Designing a minibinder for a bacterial globin-sensor domain

The target is a globin-sensor domain-containing protein from a Planctomycetota bacterium, and the sequence used here may be one domain of it.

Target sequence: MDQLSPKARFDALASVLQFQSAQVDSIRHSINHLLKEVSELVRMVNEAMKSEHAAAVVGDLGGEAREKMQSLLASFIMRTINCNYDEEFCNYAVEVSHADDVPPRLFSMGLTLALDFVAQTLPGQVEDRERLTDMLSAWNRLTSILRELTRK

The binder is a helical miniprotein of 65 residues.

Starting sequence: MSDLTEAQRDRILELVAQFNAFTYAKTGHFQGDFVKLSDEFLAELGPTDRALFRYFVDVFMGEAD

Predicted structure:
């Protein structure tokens, strides 16, 4: 796993977790719904980063470092919702998460908050139970893959 | 962004794809100063797209209500 290219690692995890074109389609079809409430995700991330306990998870972030980390997470989210998990995306995901000034658990925290946001938001937006299940499952698999890919 | 239409949110997603391509062209691997790159991208957009993408960026940066 660690000796594979980032794309090869993504593909191996995607095979094990059954994250293929159908699941990517489920992600893609969920995004418009999630964008309706994306301010809530931003609020969740900001509150987590201001927590006194955040230092134990992501390190102690001053104002400028916090803004930089928010920008990194924003960029990562923008790439993720493009739904193109090619070599360029996978290289980017590893490079950005492994930068020296990025706390080791920042991306794990961000991915967990994102999955929670998805779980809280989609039920109110998607009435078809089967579609909803497919979307939630796909997001769980995607965030699991990305958490392993971005692991320091 | 509940105040936008479905079509406007779909347009944002198209602009995100364009922004990602723009960022790659500038940096070679999508790494860079998000704020600076978003400002540069906005300067290349027509007025309607610029307003839409700026609103999206402002929401992500916590500057929009």
């Amino acid at each position: 796993m660690d000796q594979l290219s980032p794309k090869a690692r993504f593909d191996a995890l995607a095979s094990v977790l059954q994250f293929q074109s159908a699941q990517v389609d489920s992600i893609r079809h969920s995004i418009n719904h999630l964008l309706k409430e994306v301010s809530e995700l931003v609020r969740m991330v900001n509150e987590a980063m201001k927590s006194e306990h955040a230092a134990a998870v992501v390190g102690d972030l001053g104002g400028e470092a916090r803004e930089k980390m928010q920008s990194l997470l924003a960029s990562f989210i923008m790439r993720t919702i493009n739904c193109n998990y090619d070599e360029e995306f996978c290289n980017y995901a590893v490079e950005v998460s492994h930068a020296d000034d990025v706390p080791p658990r920042l991306f794990s925290m961000g991915l967990t908050l994102a999955l929670d946001f998805v779980a809280q938001t989609l039920p109110g937006q998607v009435e078809d139970r089967e579609r909803l299940t497919d979307m939630l499952s796909a997001w769980n698999r995607l965030t699991s893959i990305l958490r392993e890919l971005t692991r320091k | 962004m509940s105040d936008l239409t479905e079509a406007q949110r779909d347009r944002i997603l198209e602009l995100v794809a364009q922004f990602n391509a723009f960022t790659y062209a500038k940096t070679g691997h999508f790494q860079g100063d998000f704020v600076k790159l978003s400002d540069e991208f906005l300067a290349e957009l027509g007025p309607t797209d610029r307003a839409l993408f700026r609103y999206f960026v402002d929401v992500f940066m916590g500057e929009a209500d």

The site lies on the target's helices. It includes nonpolar residues such as Leu35, Val38, Ala74, Ile77, Met78 and Ile81, along with polar and charged ones such as Asn32, Lys36, Glu37 and Glu88. Every structure and every verdict on binding here is computed, not measured. Each step edits the template, meaning the best design so far, beginning with the starting sequence.

1. What does M1Q do, given that the binder's Met1 rests against target Val38 and shares a backbone hydrogen bond with target Lys36? Predicted affinity is lower, and the template stays. Gln1 gives up both contacts and hydrogen-bonds to target Glu37 and Ser39 instead. These polar links, and some new packing elsewhere, apparently do not make up for the way methionine holds the end of the chain.

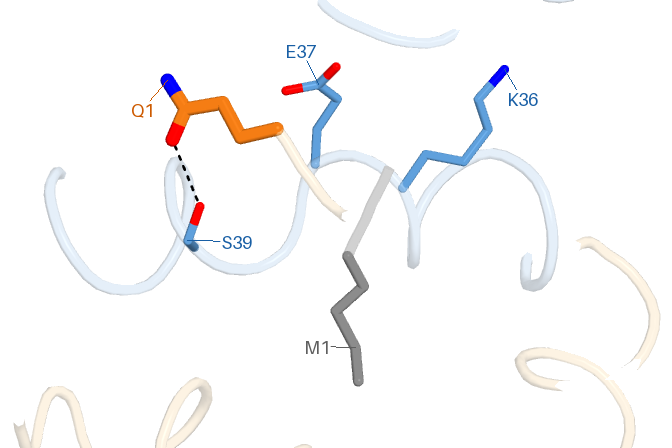
M1Q, with the old binder laid onto the new pose, shows the old side chain in gray, the new one in orange and target Lys36, Glu37 and Ser39 in blue. The close-ups each come from a single predicted structure, whose polar contacts are dashed; the text counts only contacts that most of the models share.

2. Asp10, in the binder's first helix, hydrogen-bonds to target Asn32, so what follows when D10E lengthens it? The edit is predicted to be tolerated, with no clear gain, and is not kept. Glu10 also bonds to Asn32, which suggests that this contact has room for an extra methylene.

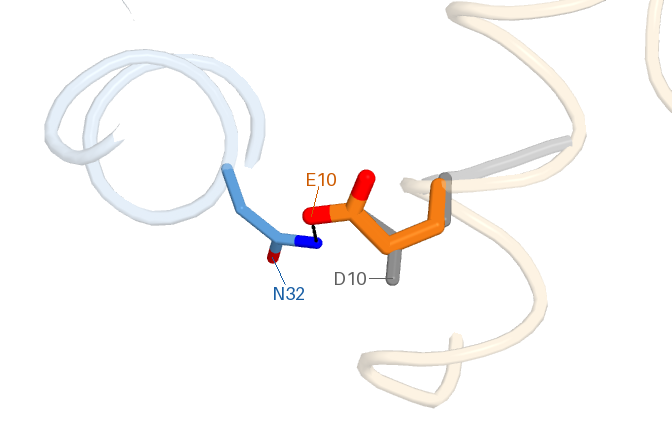
D10E is shown beside target Asn32.

3. The binder's Arg9 hydrogen-bonds to both the backbone and side chain of target Asn32 and lies against Asn32, Leu35 and Lys36. How does R9N/D10Y fare, replacing it along with Asp10, another partner of Asn32? It comes out far behind in the prediction. The binder cannot be placed reliably, so no new contacts can be read. Disrupted bonding around Asn32 is a plausible cause, but this step cannot separate the edits.

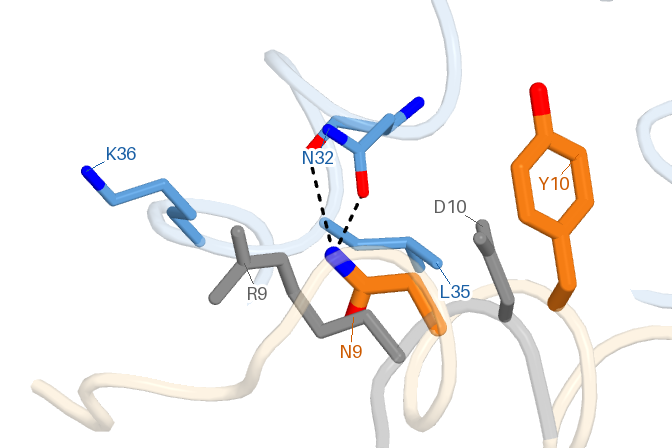
R9N/D10Y appears with target Asn32, Leu35 and Lys36.

4. What if R9T alone changes the arginine that spans target Asn32, Leu35 and Lys36? This is expected to reduce affinity greatly. Thr9 touches only Leu35, and the binder's first two residues lose their backbone bonds to Lys36. Threonine seems too short to reach Asn32, and the arginine may also help position the binder's N-terminus.

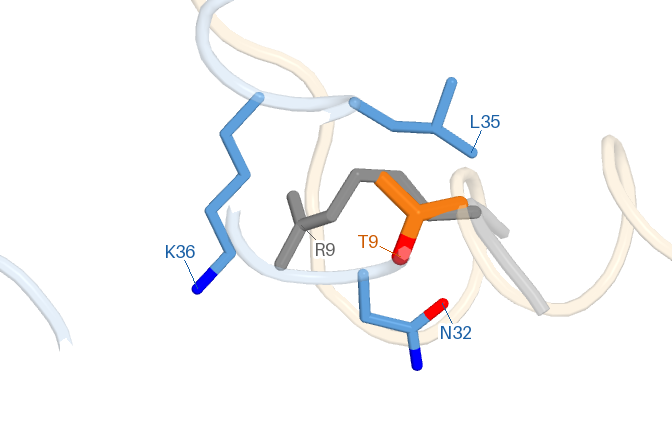
R9T is drawn among target Asn32, Leu35 and Lys36.

5. In the binder's third helix, Phe56 contacts target Met78 and Val59 contacts target Ser39. What comes of F56Y/V59L? The pair is predicted to be severely damaging, and no trustworthy bound arrangement emerges. A hydroxyl may be costly in nonpolar surroundings, or leucine may crowd its neighbors, but there are no contacts to settle the matter.

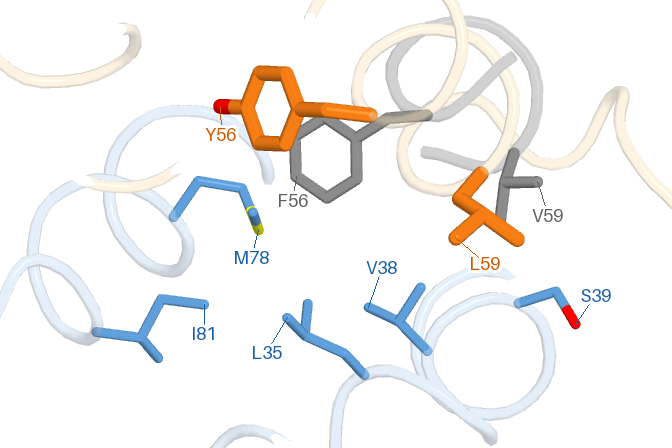
F56Y/V59L is shown with target Leu35, Val38, Ser39, Met78 and Ile81.

6. How does R9H compare, putting a polar ring where the binder's Arg9 bonds to target Asn32 and meets Leu35 and Lys36? Predicted affinity is far lower. His9 retains only the packing against Lys36, while binder Met1 and Glu6 lose backbone hydrogen bonds to the target. Like threonine, histidine can form hydrogen bonds, yet it probably lacks the reach and geometry that arginine brings to Asn32.

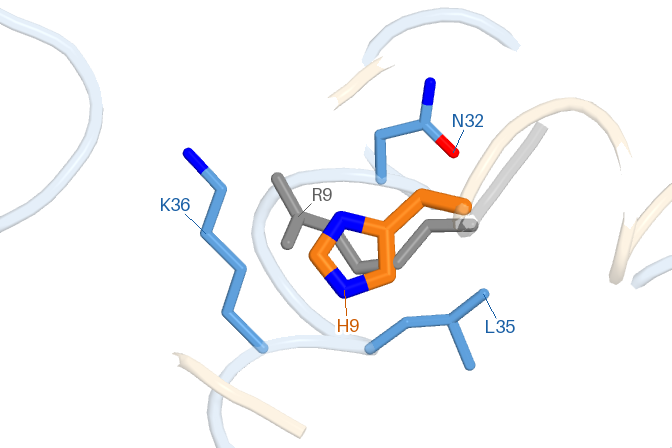
R9H appears next to target Asn32, Leu35 and Lys36.

7. Phe34, in the binder's second helix, leans on target Met78, so what is the effect of F34R? The variant falls far behind in the prediction, with no dependable model of the complex. A likely explanation is that a charged, flexible side chain is a poor substitute for an aromatic ring beside methionine.

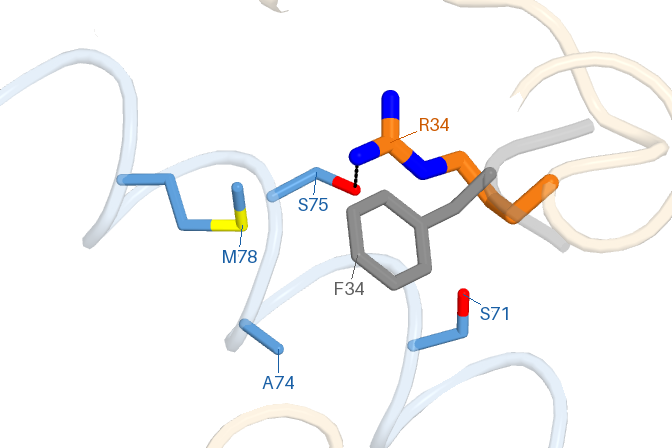
F34R is drawn with target Ser71, Ala74, Ser75 and Met78.

8. The binder's Ser2 meets target Lys36 through a hydrogen bond between their backbones. What does S2R do there? It is predicted to be advantageous, and this design becomes the template. Arg2 keeps the backbone bond and adds packing and a salt bridge with target Glu37. Pairing opposite charges plausibly accounts for the gain, at least in this template.

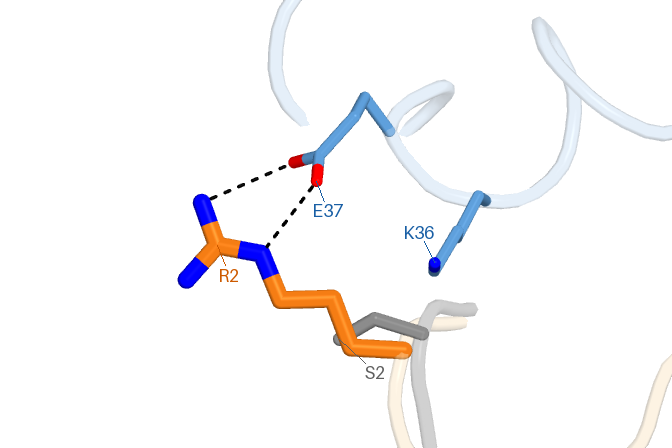
S2R is shown beside target Lys36 and Glu37.

9. With binder Arg2 now engaging target Lys36 and Glu37, where does R2M lead? It is expected to reduce affinity sharply, so arginine stays. Met2 preserves the backbone bond but loses Glu37. The missing salt bridge may contribute, although serine lacks it too, so the contacts do not explain the size of the drop.

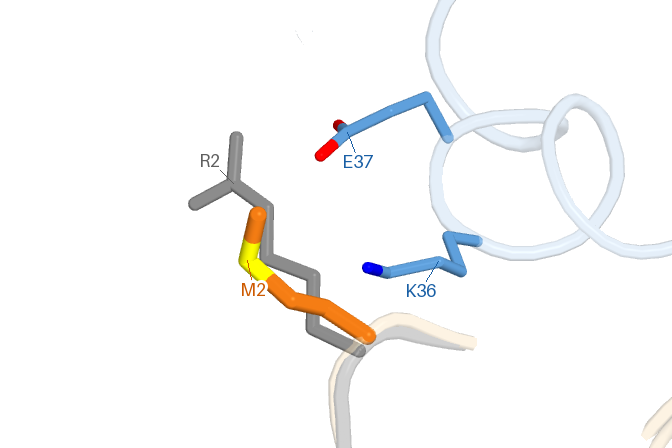
R2M is shown beside target Lys36 and Glu37.

10. Binder Tyr24 lies against target Glu88, and binder Phe60 against target Val38, Ala74, Ile77 and Met78. What happens with Y24K/F60L? Predicted affinity is far higher, and both edits enter the template. Lys24 adds a salt bridge to Glu88, while Leu60 keeps all of the ring's partners except Val38. Elsewhere, binder Phe34, Phe53 and Phe56 gain contacts with target Ser75, Met78 and Ile81, respectively. The charge pair may help, and the smaller leucine may let the helices settle closer, but neither edit can be credited alone.

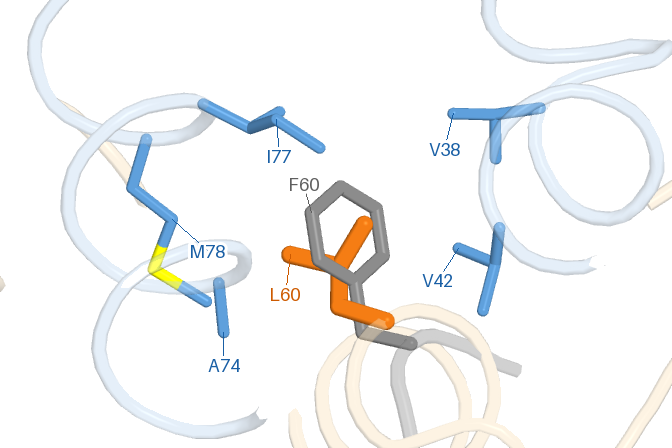
F60L appears with target Val38, Val42, Ala74, Ile77 and Met78.

11. The binder's Phe56 now touches target Leu35, Met78 and Ile81, so how does F56M turn out? It comes out level in the prediction and is not adopted. Met56 keeps only Leu35, and binder Val16 loses target Ile81. The thinner contacts do not explain the tie, though a flexible nonpolar chain may fill the space adequately.

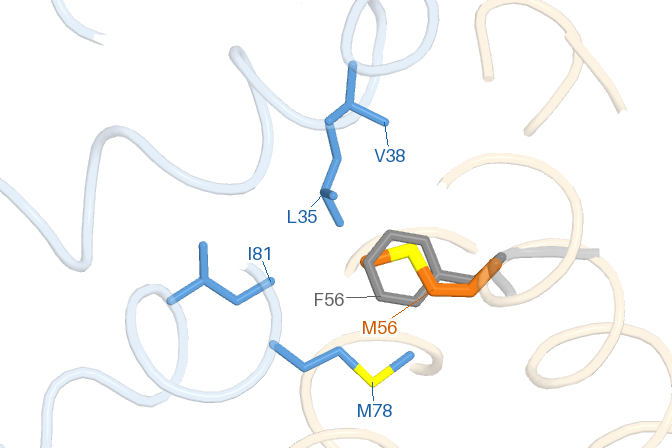
F56M is drawn among target Leu35, Val38, Met78 and Ile81.

12. What about N20Y, where the binder's Asn20 hydrogen-bonds to the backbone of target Met78? Predicted affinity is about the same, and the template stands. Tyr20 trades that bond for packing against target Arg79 and Asn82, and binder Met1 and Val16 pick up contacts as well. The gains may roughly offset the loss.

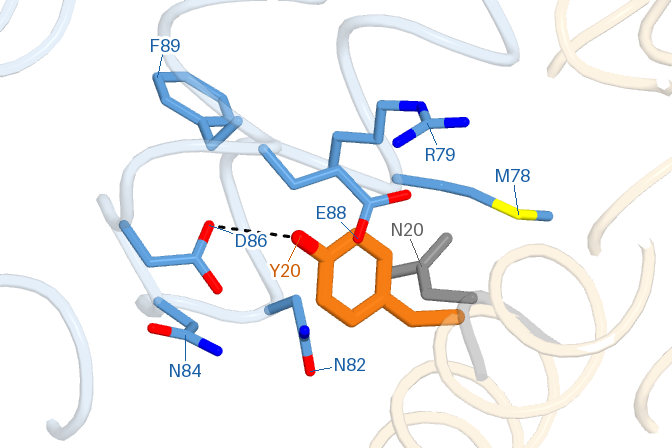
N20Y is shown with target residues including Met78, Arg79, Asn82 and Glu88.

13. Ala64, in the binder's tail, only grazes target Ser39. What does A64S change? The edit is predicted to be tolerated but is not carried forward. Ser64 remains just as peripheral, which probably explains why its hydroxyl matters so little.

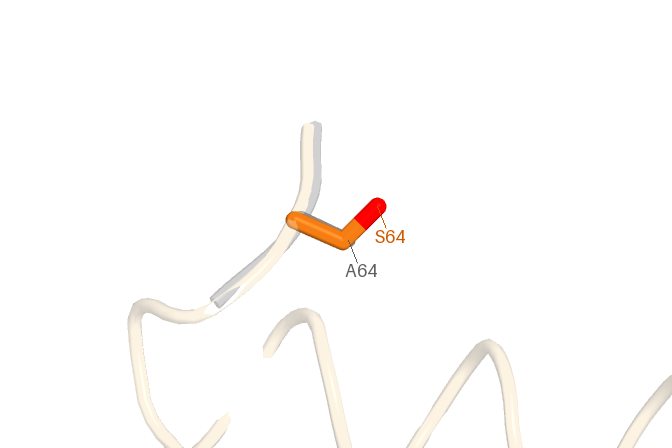
A64S is shown with no target residue near enough to draw.

14. Binder Arg2 still bonds to the backbone of target Lys36 and pairs with Glu37, so what does R2S do in the present template? It is expected to leave affinity about unchanged, and Arg2 is retained. Ser2 keeps the backbone bond and loses Glu37, while binder Leu60 gains target Val38. Set beside step 8, this suggests that the salt bridge matters less once Y24K/F60L is present.

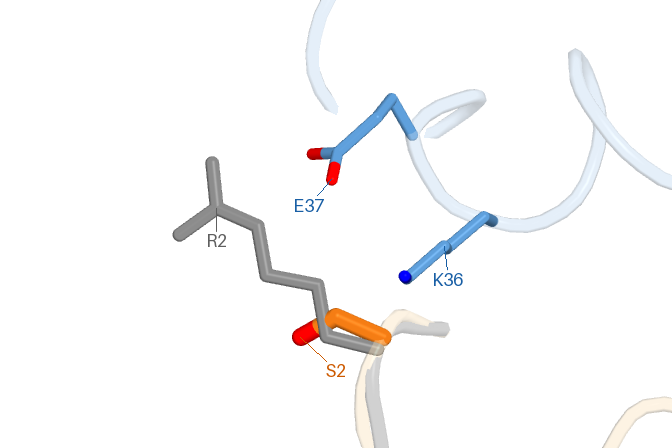
R2S is shown beside target Lys36 and Glu37.

15. How does D10N/L60W fare, with binder Asp10 bonded to target Asn32 and binder Leu60 nestled against target Ala74, Ile77 and Met78? The pair is predicted to be strongly damaging. Asn10 still bonds to Asn32, and Trp60 adds target Val38 to leucine's partners. However, binder Leu13 and Val16 lose target Ile81, and binder Phe34 loses Ala74. The bulky indole may prop the interface apart, though removing the charge at position 10 could also contribute.

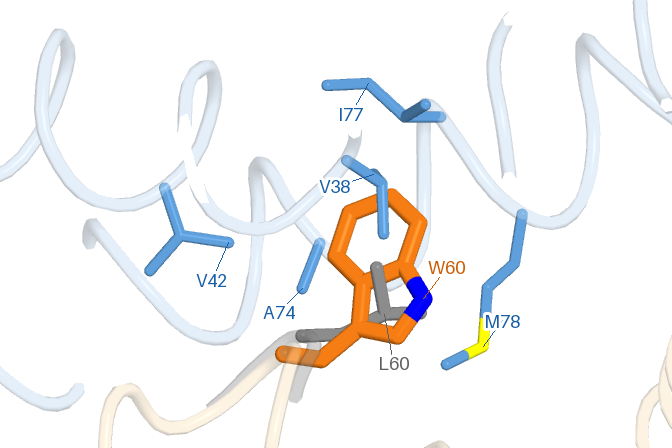
L60W appears with target Val38, Val42, Ala74, Ile77 and Met78.

16. What results from R9V/L60K, which replaces the binder's arginine at target Asn32, Leu35 and Lys36 and its leucine at target Ala74, Ile77 and Met78? It comes out far behind in the prediction. The binder shifts, and its first two residues lose their backbone bonds to Lys36. Val9 touches Asn32 and Leu35 without hydrogen bonding, while Lys60 leaves leucine's partners for target Val38 and the Lys36 backbone. Both the lost arginine bonds and a charge at a nonpolar patch are plausible causes.

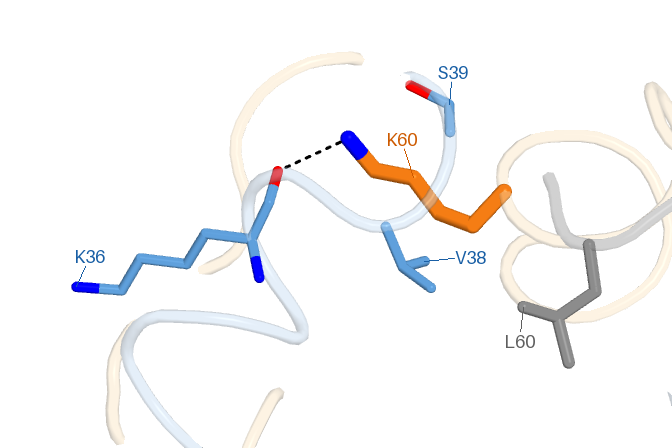
L60K, with the old binder laid onto the new pose, is drawn with target Lys36, Val38 and Ser39.

The best design overall is the template from step 10. It carries S2R/Y24K/F60L, its predicted affinity is far higher than that of the start, and its interface is modelled with confidence.

Final sequence: MRDLTEAQRDRILELVAQFNAFTKAKTGHFQGDFVKLSDEFLAELGPTDRALFRYFVDVLMGEAD

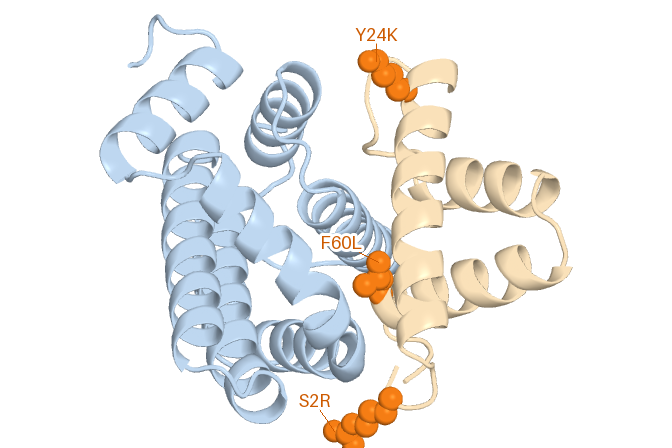
The whole final complex shows the target in pale blue and the binder in pale orange, with side chains that differ from the start as orange spheres.

What, then, does this target want from a binder? The predictions favor a nonpolar center, in which binder Leu13, Val16, Phe19, Phe34, Phe53, Phe56 and Leu60 cover the surface around target Met78, Leu35 and Ile81. Position 34 does far better with phenylalanine than with arginine, and position 56 accepts methionine. The best design has a medium-sized leucine at 60. Tryptophan or lysine there, like F56Y/V59L, is best avoided, although that evidence comes only from paired edits.

Around this center, the predictions favor arginine at binder position 9, bonded to target Asn32, since every variant that replaces it falls far behind. They also prefer methionine to glutamine at position 1, with the binder's N-terminal backbone paired to target Lys36. Positive side chains facing the target's glutamates appear useful, though Lys24 opposite Glu88 is introduced only together with Leu60, and the benefit of Arg2 opposite Glu37 depends on the rest of the design. Methionine at position 2 is disfavored, while Glu10, Tyr20 and Ser64 in the binder are each predicted to be tolerated.